# Designing a minibinder against PilZ

Our target is the pilus assembly protein PilZ from Nitrobacteraceae, or possibly one domain of it. The site is a surface of beta strands and short loops, mixing hydrophobic side chains, basic ones and exposed backbone.

The target sequence: MEDKREHERRRVLKGGKIVFNGGRSAIDCTIRNLSAGGATLQVESPLGIPDTFELVVHPDNIIKSCRMAWKKENLIGVAFQKTS

The starting binder, 93 residues long: GPPVSPEDVMNIIIDNFNAGLISADQADEYRETVADISPEDYEFVSFAAGGAARRRRRRKARREAYKGLSKKERQRLLRELLRELEAIAAAAA

Co-folded model of the target and the binder:
Amino acid sequence: MEDKREHERRRVLKGGKIVFNGGRSAIDCTIRNLSAGGATLQVESPLGIPDTFELVVHPDNIIKSCRMAWKKENLIGVAFQKTS
Amino acid sequence: GPPVSPEDVMNIIIDNFNAGLISADQADEYRETVADISPEDYEFVSFAAGGAARRRRRRKARREAYKGLSKKERQRLLRELLRELEAIAAAAA
């Protein structure tokens, strides 16, 4: 029935914002997949995005603290960090 | 079945790391291995403090060893790595 060993990564197409510089900078992104531990983000350009940032997940505006793990072309893989 | 994408393996590494199942050093080594198997360029931000010179030397050696591998051989390496990472997650479940 359900297989708890399957990937927790779910393919989604949600909008998001990459927020950094104390909230003064924001870049639109598409969230391609999402799990409890991370996400794959698609951006128009990765230029200027720092190694750590906040991700705002639309439409519920849930905030995830992110650490950049890998990037290739216009894709960014992030690891979520504990916030408290 | 469908071919294994390097991104899928990268994402499992991240999930295992965030679940505390592998160390920052292990996560760095795994991600670099995936990137070195792949013909595409990846950039990384290290999770581990220190050891950058050692990791750079290991990456250079892996890239040389993987030079000229066929698409089928690269897929075999990715699938073996995926199996190892899935086994780590399964043992923790």

Every structure here is a computer model, and every outcome is a prediction from scoring a modelled interface, with nothing measured.

At the start, the binder's first helix lies across target R9, the S35 to G37 loop, A69, W70 and A79. A second binder segment, from E40 to F47, includes a short strand and runs alongside target R67 to K72. Each mutant is made from the running best and compared with it. Changes always refer to binder positions.

## The first helix and the surface around W70

We begin with I to P at position 14 and F to L at position 44. Predicted binding is weaker. Binder I14 rests against target A69, V78 and A79, whereas proline reaches only A79. On the strand, F44 lies against target W70, while leucine only grazes W70 and A69. Nearby, binder D15 trades its salt bridge with target R9 for a hydrogen bond to the G37 backbone. Proline covers less surface and cannot donate a helical hydrogen bond, so it is a plausible culprit, but the two changes are not separated.

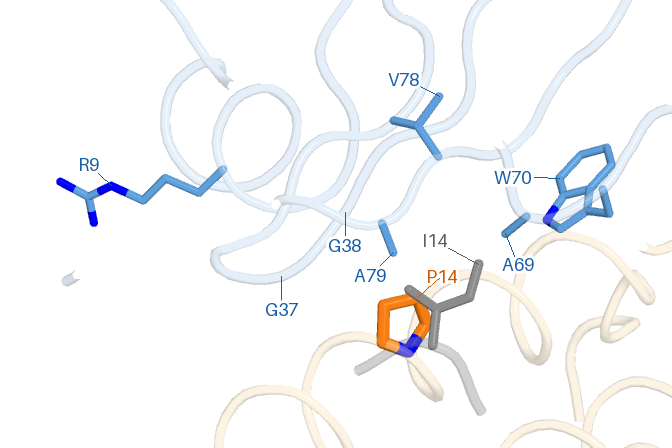
I to P at position 14 near target A69, V78 and A79, with the old side chain gray, the new one orange and target residues blue. Dashes in these pictures mark polar contacts in a single prediction; a bond that most other predictions lack is treated as absent in the text.

Next come E to Y at position 7 and Y to D at position 42. This mutant is far inferior by the score, and the model cannot place it reliably. In the starting design, helix residue E7 touches target W70 and forms a salt bridge with K72, while loop residue Y42 lies against both. Losing a charge pair, an aromatic ring or both could explain the drop.

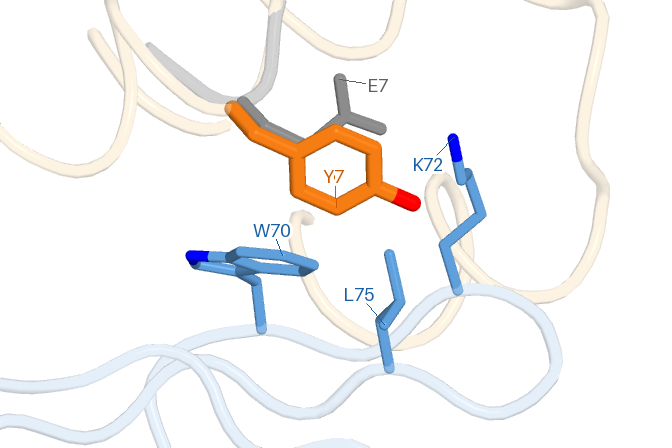
E to Y at position 7, laid onto the earlier pose beside target W70, K72 and L75.

With A to E at position 87, predicted binding is essentially unchanged. This position is in the fourth helix, and neither side chain makes lasting contact with the target. We keep the starting design.

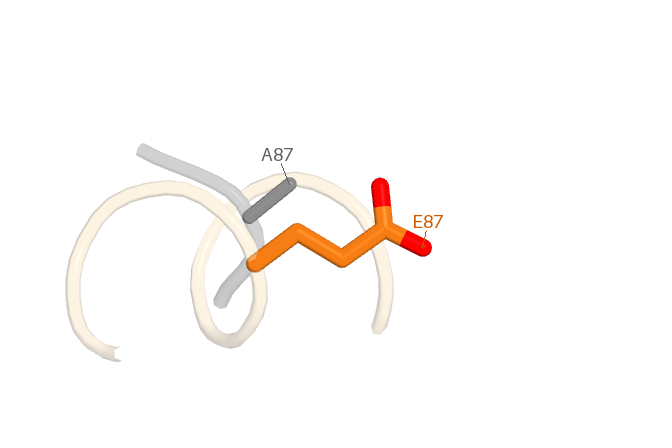
A to E at position 87, with no target residue close enough to draw.

## The helix beside the glycine loop

Now take N to L at position 18 with E to D at position 43. The pair is inferior by the score and has no dependable pose. Binder N18, in the first helix, touches target G37 and hydrogen-bonds to the backbone of G37 and F80. Strand residue E43 meets target K71 through backbone pairing, side-chain packing and a salt bridge. Leucine has no polar side-chain atoms and aspartate has a shorter reach than glutamate, so either could contribute.

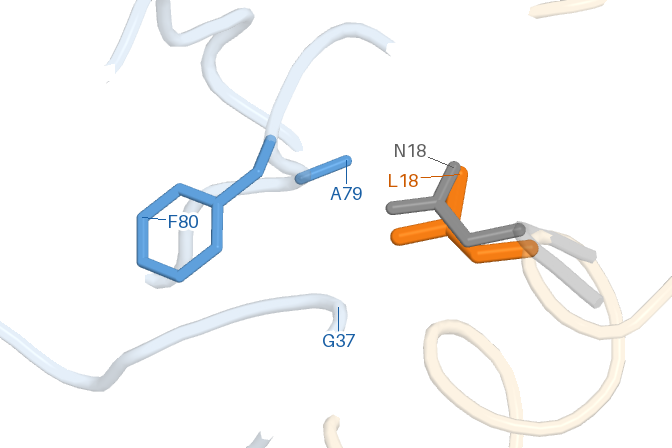
N to L at position 18 near target G37, A79 and F80.

On its own, N to L at position 18 gives much weaker predicted binding, again with an uncertain pose. Here the change is isolated. Leucine may leave the target's backbone groups without partners while offering no useful contact in exchange. With both poses unreliable, I would not read the previous mutant's smaller drop as a rescue by aspartate.

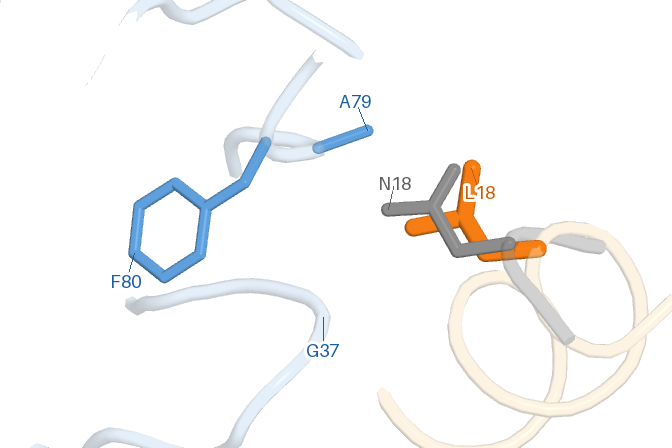
The lone N to L change at position 18, beside target G37, A79 and F80.

Combine I to A at position 14 with D to N at position 15, and predicted binding is far weaker. No convincing pose emerges, so we reason from the old contacts. Alanine has little to offer the hydrophobic patch at target A69, V78 and A79. Asparagine could keep the hydrogen bond from binder D15 to target S35, but lacks the charge to pair with R9. We cannot apportion the loss.

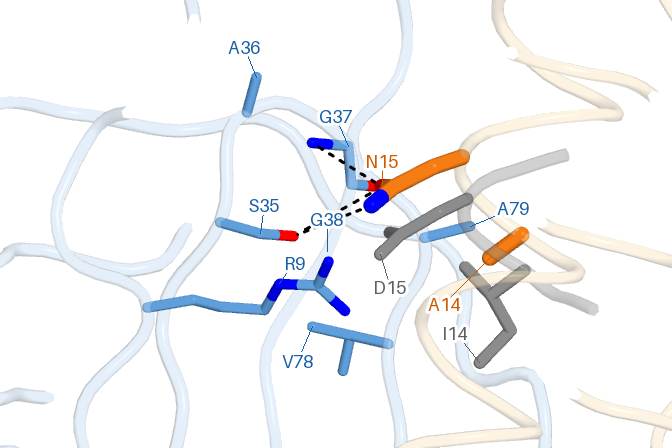
I to A at position 14 and D to N at position 15, near target R9, S35, V78 and A79.

The next mutant has I to E at position 12 and A to K at position 52. It too is far inferior by the score, with no settled pose. These positions, in the first and third helices, have no stable target contacts in the running best, so contacts do not explain the result. Perhaps the new charges disturb the binder's own fold.

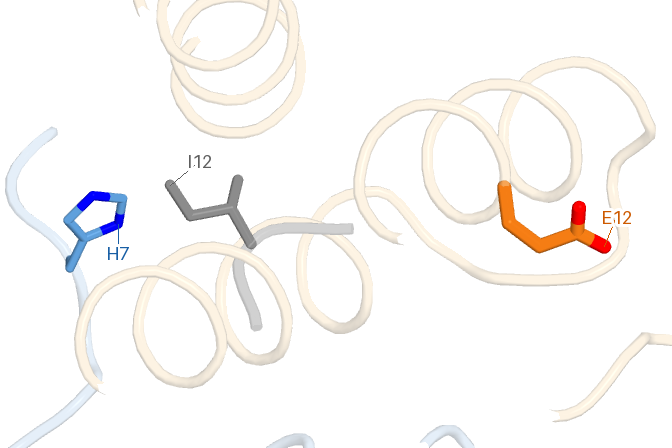
I to E at position 12, laid onto the earlier pose near target H7.

## The strand and its surroundings

For V to F at position 45 with A to F at position 90, predicted binding is much weaker and the placement is uncertain. Binder V45 sits on the strand against target D51 and M68, while A90, in the fourth helix, has no regular contact. A phenyl ring may be too bulky for the valine's space, although the distant change could also matter.

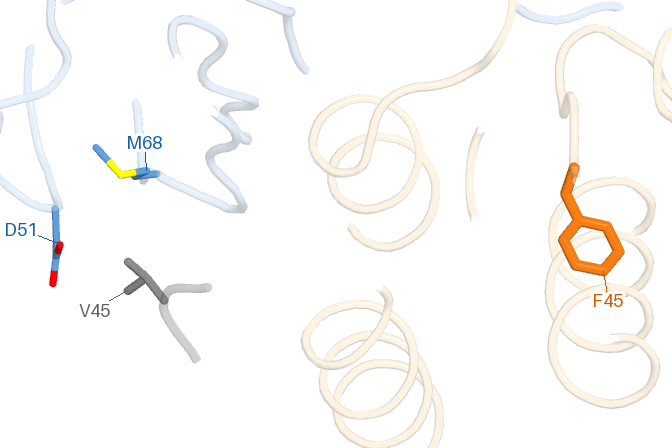
V to F at position 45, laid onto the earlier pose beside target D51 and M68.

S to D at position 5 is superior by the score and becomes the running best. Neither residue holds a contact with the target, so the interface offers no direct explanation. The position lies just before the first helix, where an aspartate might stabilize the helix start or complement this basic target from a distance.

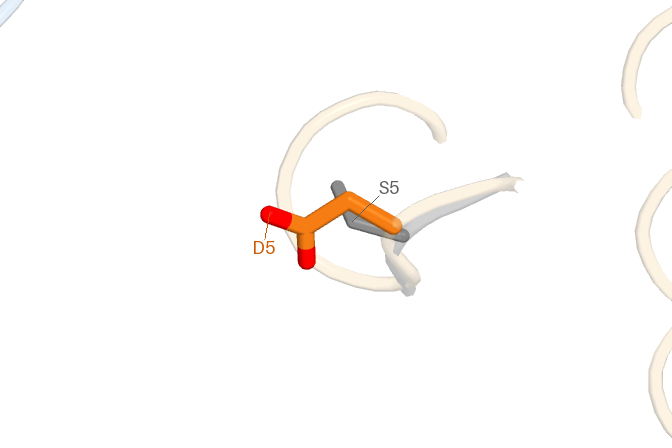
S to D at position 5, with no target residue within drawing range.

On that background we make E to K at position 7 and Y to T at position 42. Predicted binding is far weaker. Binder K7 still touches target W70 and adds L75, but brings a positive charge close to K72. Threonine touches W70 and K72 as tyrosine does, though with a much smaller side chain. Binder E40 also stops packing against K72, and V45 shifts from target D51 toward A69. Repulsion and reduced aromatic coverage are both reasonable suspects.

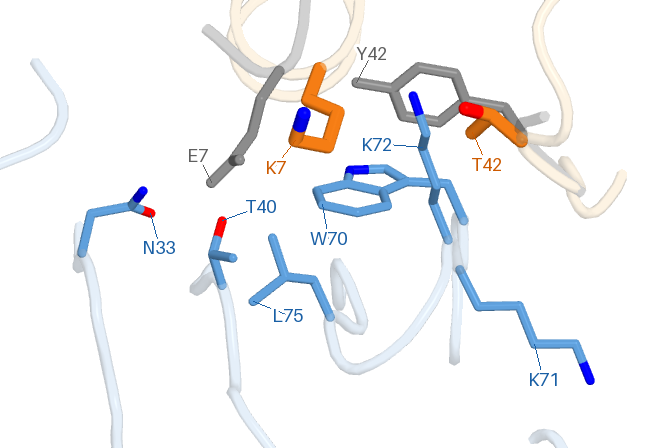
E to K at position 7 and Y to T at position 42, around target W70, K72 and L75.

With R to M at position 31, predicted binding is stronger, and we carry the change forward. The arginine, in the second helix, hydrogen-bonds to the backbone of target A69. Methionine only brushes A69 and W70, but binder V45 now pairs backbone to backbone with A69 and gains a backbone hydrogen bond to R67. My inference is that removing arginine frees the target's strand edge to pair with the binder's strand.

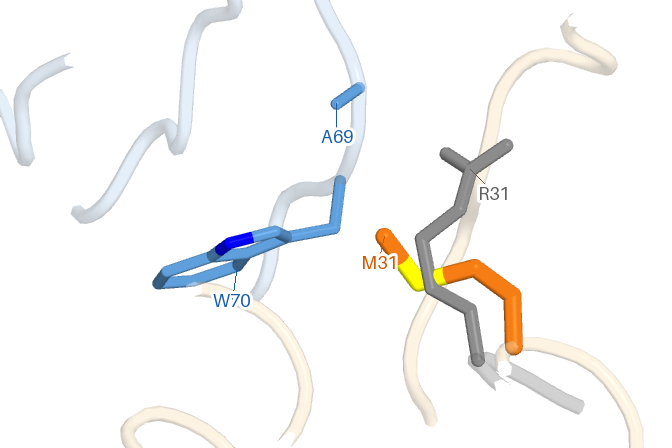
R to M at position 31 beside target A69 and W70.

R to K at position 54 comes out about level by the score and is not kept. The change preserves a positive charge in the third helix, where neither residue steadily engages the target.

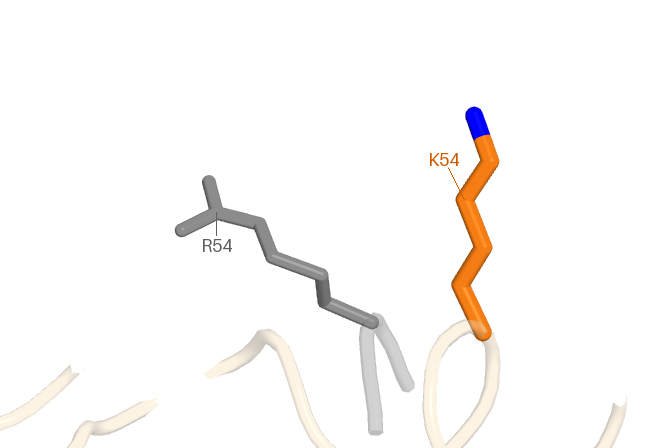
R to K at position 54, with no target residue near enough to show.

Then we try Y to Q at position 42 and S to A at position 46, a pair far inferior by the score. The model finds no trustworthy pose. Glutamine gives up the ring that lies against target W70 and K72. Binder S46, just past the strand, has a backbone hydrogen bond with target R67, which alanine might in principle retain. That points toward position 42 without isolating it.

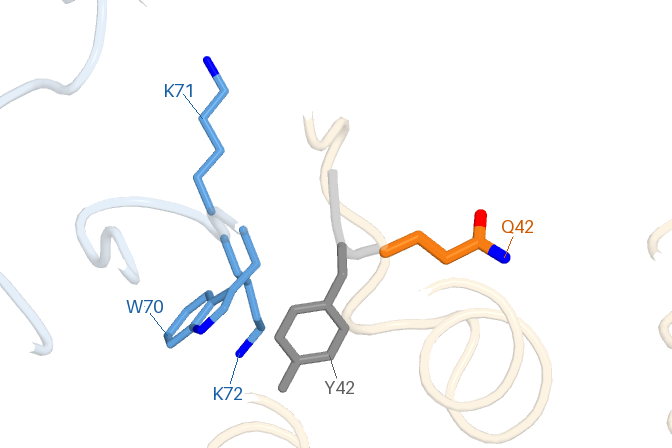
Y to Q at position 42, laid onto the earlier pose by target W70, K71 and K72.

A single change, V to W at position 45, makes predicted binding much weaker and leaves the pose in doubt. By now binder V45 both packs against target D51 and M68 and makes backbone hydrogen bonds with R67 and A69. Valine is compact and favors strands. Tryptophan probably crowds this close pairing, which also fits the earlier phenylalanine mutant.

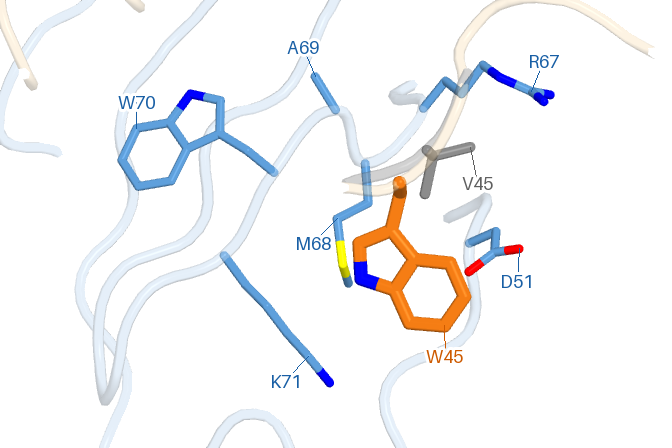
V to W at position 45 among target D51, R67, M68 and A69.

## The helix face from S35 to W70

Now consider N to M at position 11 and S to A at position 38. This mutant is superior by the score, and both changes enter the running best. Binder N11 touches target R9 and hydrogen-bonds to T40 and W70. Methionine instead lies across target N33, S35, G38 and A39. Binder D15 gains a hydrogen bond to the G37 backbone, although its salt bridge with R9 goes, as do the binder's E40 bridge to target K72 and I14 contact with target V78. Position 38, in a loop, has no lasting contact either way. Methionine's fit over small residues is the likelier explanation, but it is not tested alone.

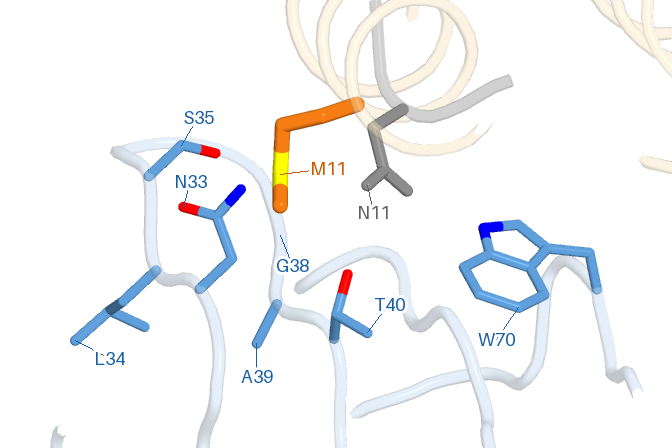
N to M at position 11 over target N33, S35, G38 and A39.

Predicted binding is far weaker with D to E at position 15 and Y to R at position 42. The longer glutamate keeps a hydrogen bond to target S35 but misses the G37 backbone. Arginine still lies against target W70 and K72, while placing like charges together. Binder E40 regains its salt bridge to K72, but E7 loses its own, and V45 loses its hydrogen bond to target R67. Poorer loop geometry and repulsion may both contribute.

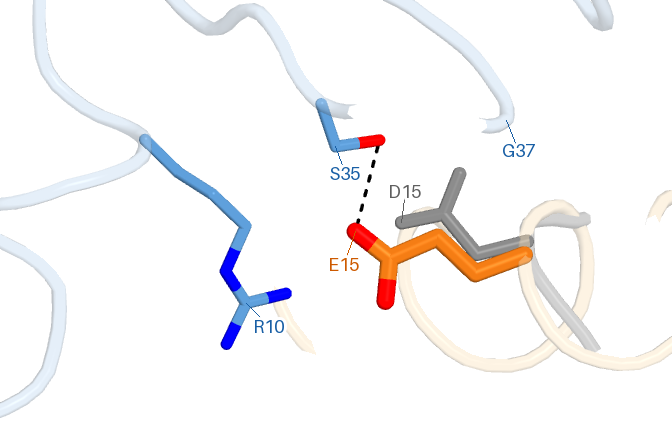
D to E at position 15 near target R10, S35 and G37, with the old binder laid onto the new pose.

N to Y at position 18 leaves predicted binding about the same, so asparagine stays. Tyrosine gives up the hydrogen bonds to target G37 and F80, but spreads over A36, G37, F80 and K82 and makes a backbone hydrogen bond with K82. Those contacts seem to compensate, as leucine apparently cannot on the earlier background.

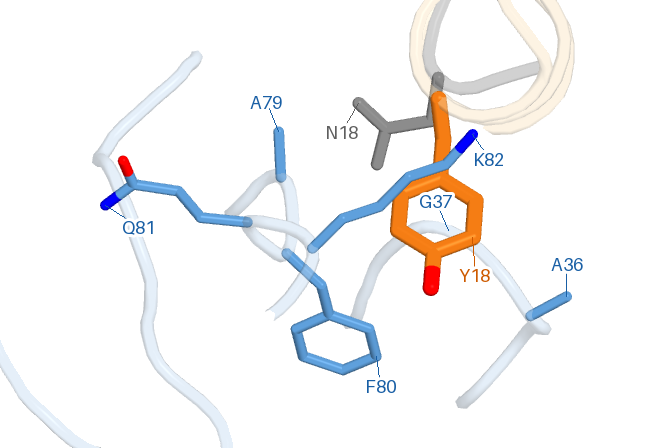
N to Y at position 18 beside target A36, G37, F80 and K82.

We also pair M to F at position 10 with F to L at position 44. Predicted binding is stronger, and both are kept. In the first helix, phenylalanine takes over methionine's contact with target W70, while leucine on the strand makes only glancing contact with W70 and A69. Binder E43 regains a salt bridge with target K71. An aromatic ring may serve W70 better from position 10 than from 44. The same leucine appears in our first, weaker-scoring mutant, so neither change can claim the gain alone.

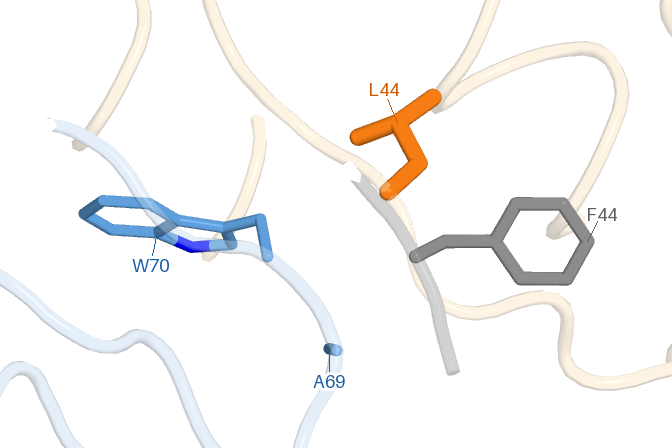
F to L at position 44 next to target A69 and W70.

## The whole interface

That mutant is the best overall, far superior to the start by the score and with a confidently modelled interface. It carries D5, F10, M11, M31, A38 and L44.

Its sequence: GPPVDPEDVFMIIIDNFNAGLISADQADEYMETVADIAPEDYELVSFAAGGAARRRRRRKARREAYKGLSKKERQRLLRELLRELEAIAAAAA

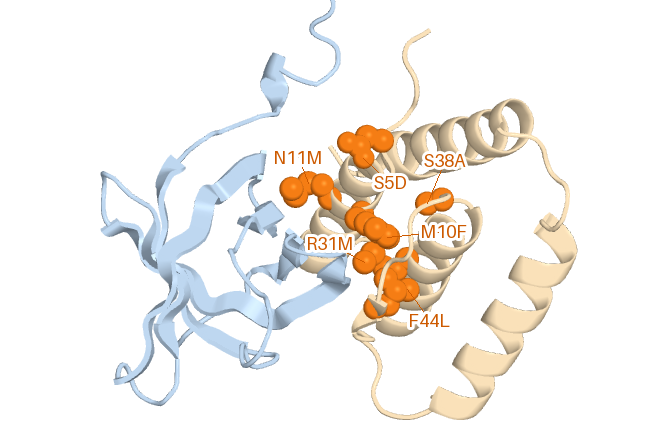
The final complex, with the target pale blue, the binder pale orange and side chains that differ from the start as orange spheres.

So what does this target want? The predictions favor hydrophobic cover from the first helix: F10 against target W70, M11 over N33 to A39, and I14 on A69 and A79. Beside these, short polar side chains at binder positions 15 and 18 meet the target's glycine loop, with tyrosine tolerated at 18.

Along the strand edge, the models favor backbone pairing through binder E43 and a compact V45, with S46 and F47 against target R67 and methionine rather than arginine at 31. Acidic binder residues at 7 and 43 complement target K72 and K71. Tyrosine at 42 looks worth keeping, since every mutant replacing it scores far lower, though always alongside a second change.

The clearest things to avoid are leucine at 18 and a bulky aromatic at 45. On the less direct evidence of paired changes, the predictions also disfavor proline or alanine at 14, altering D15, and positive charge beside target K72.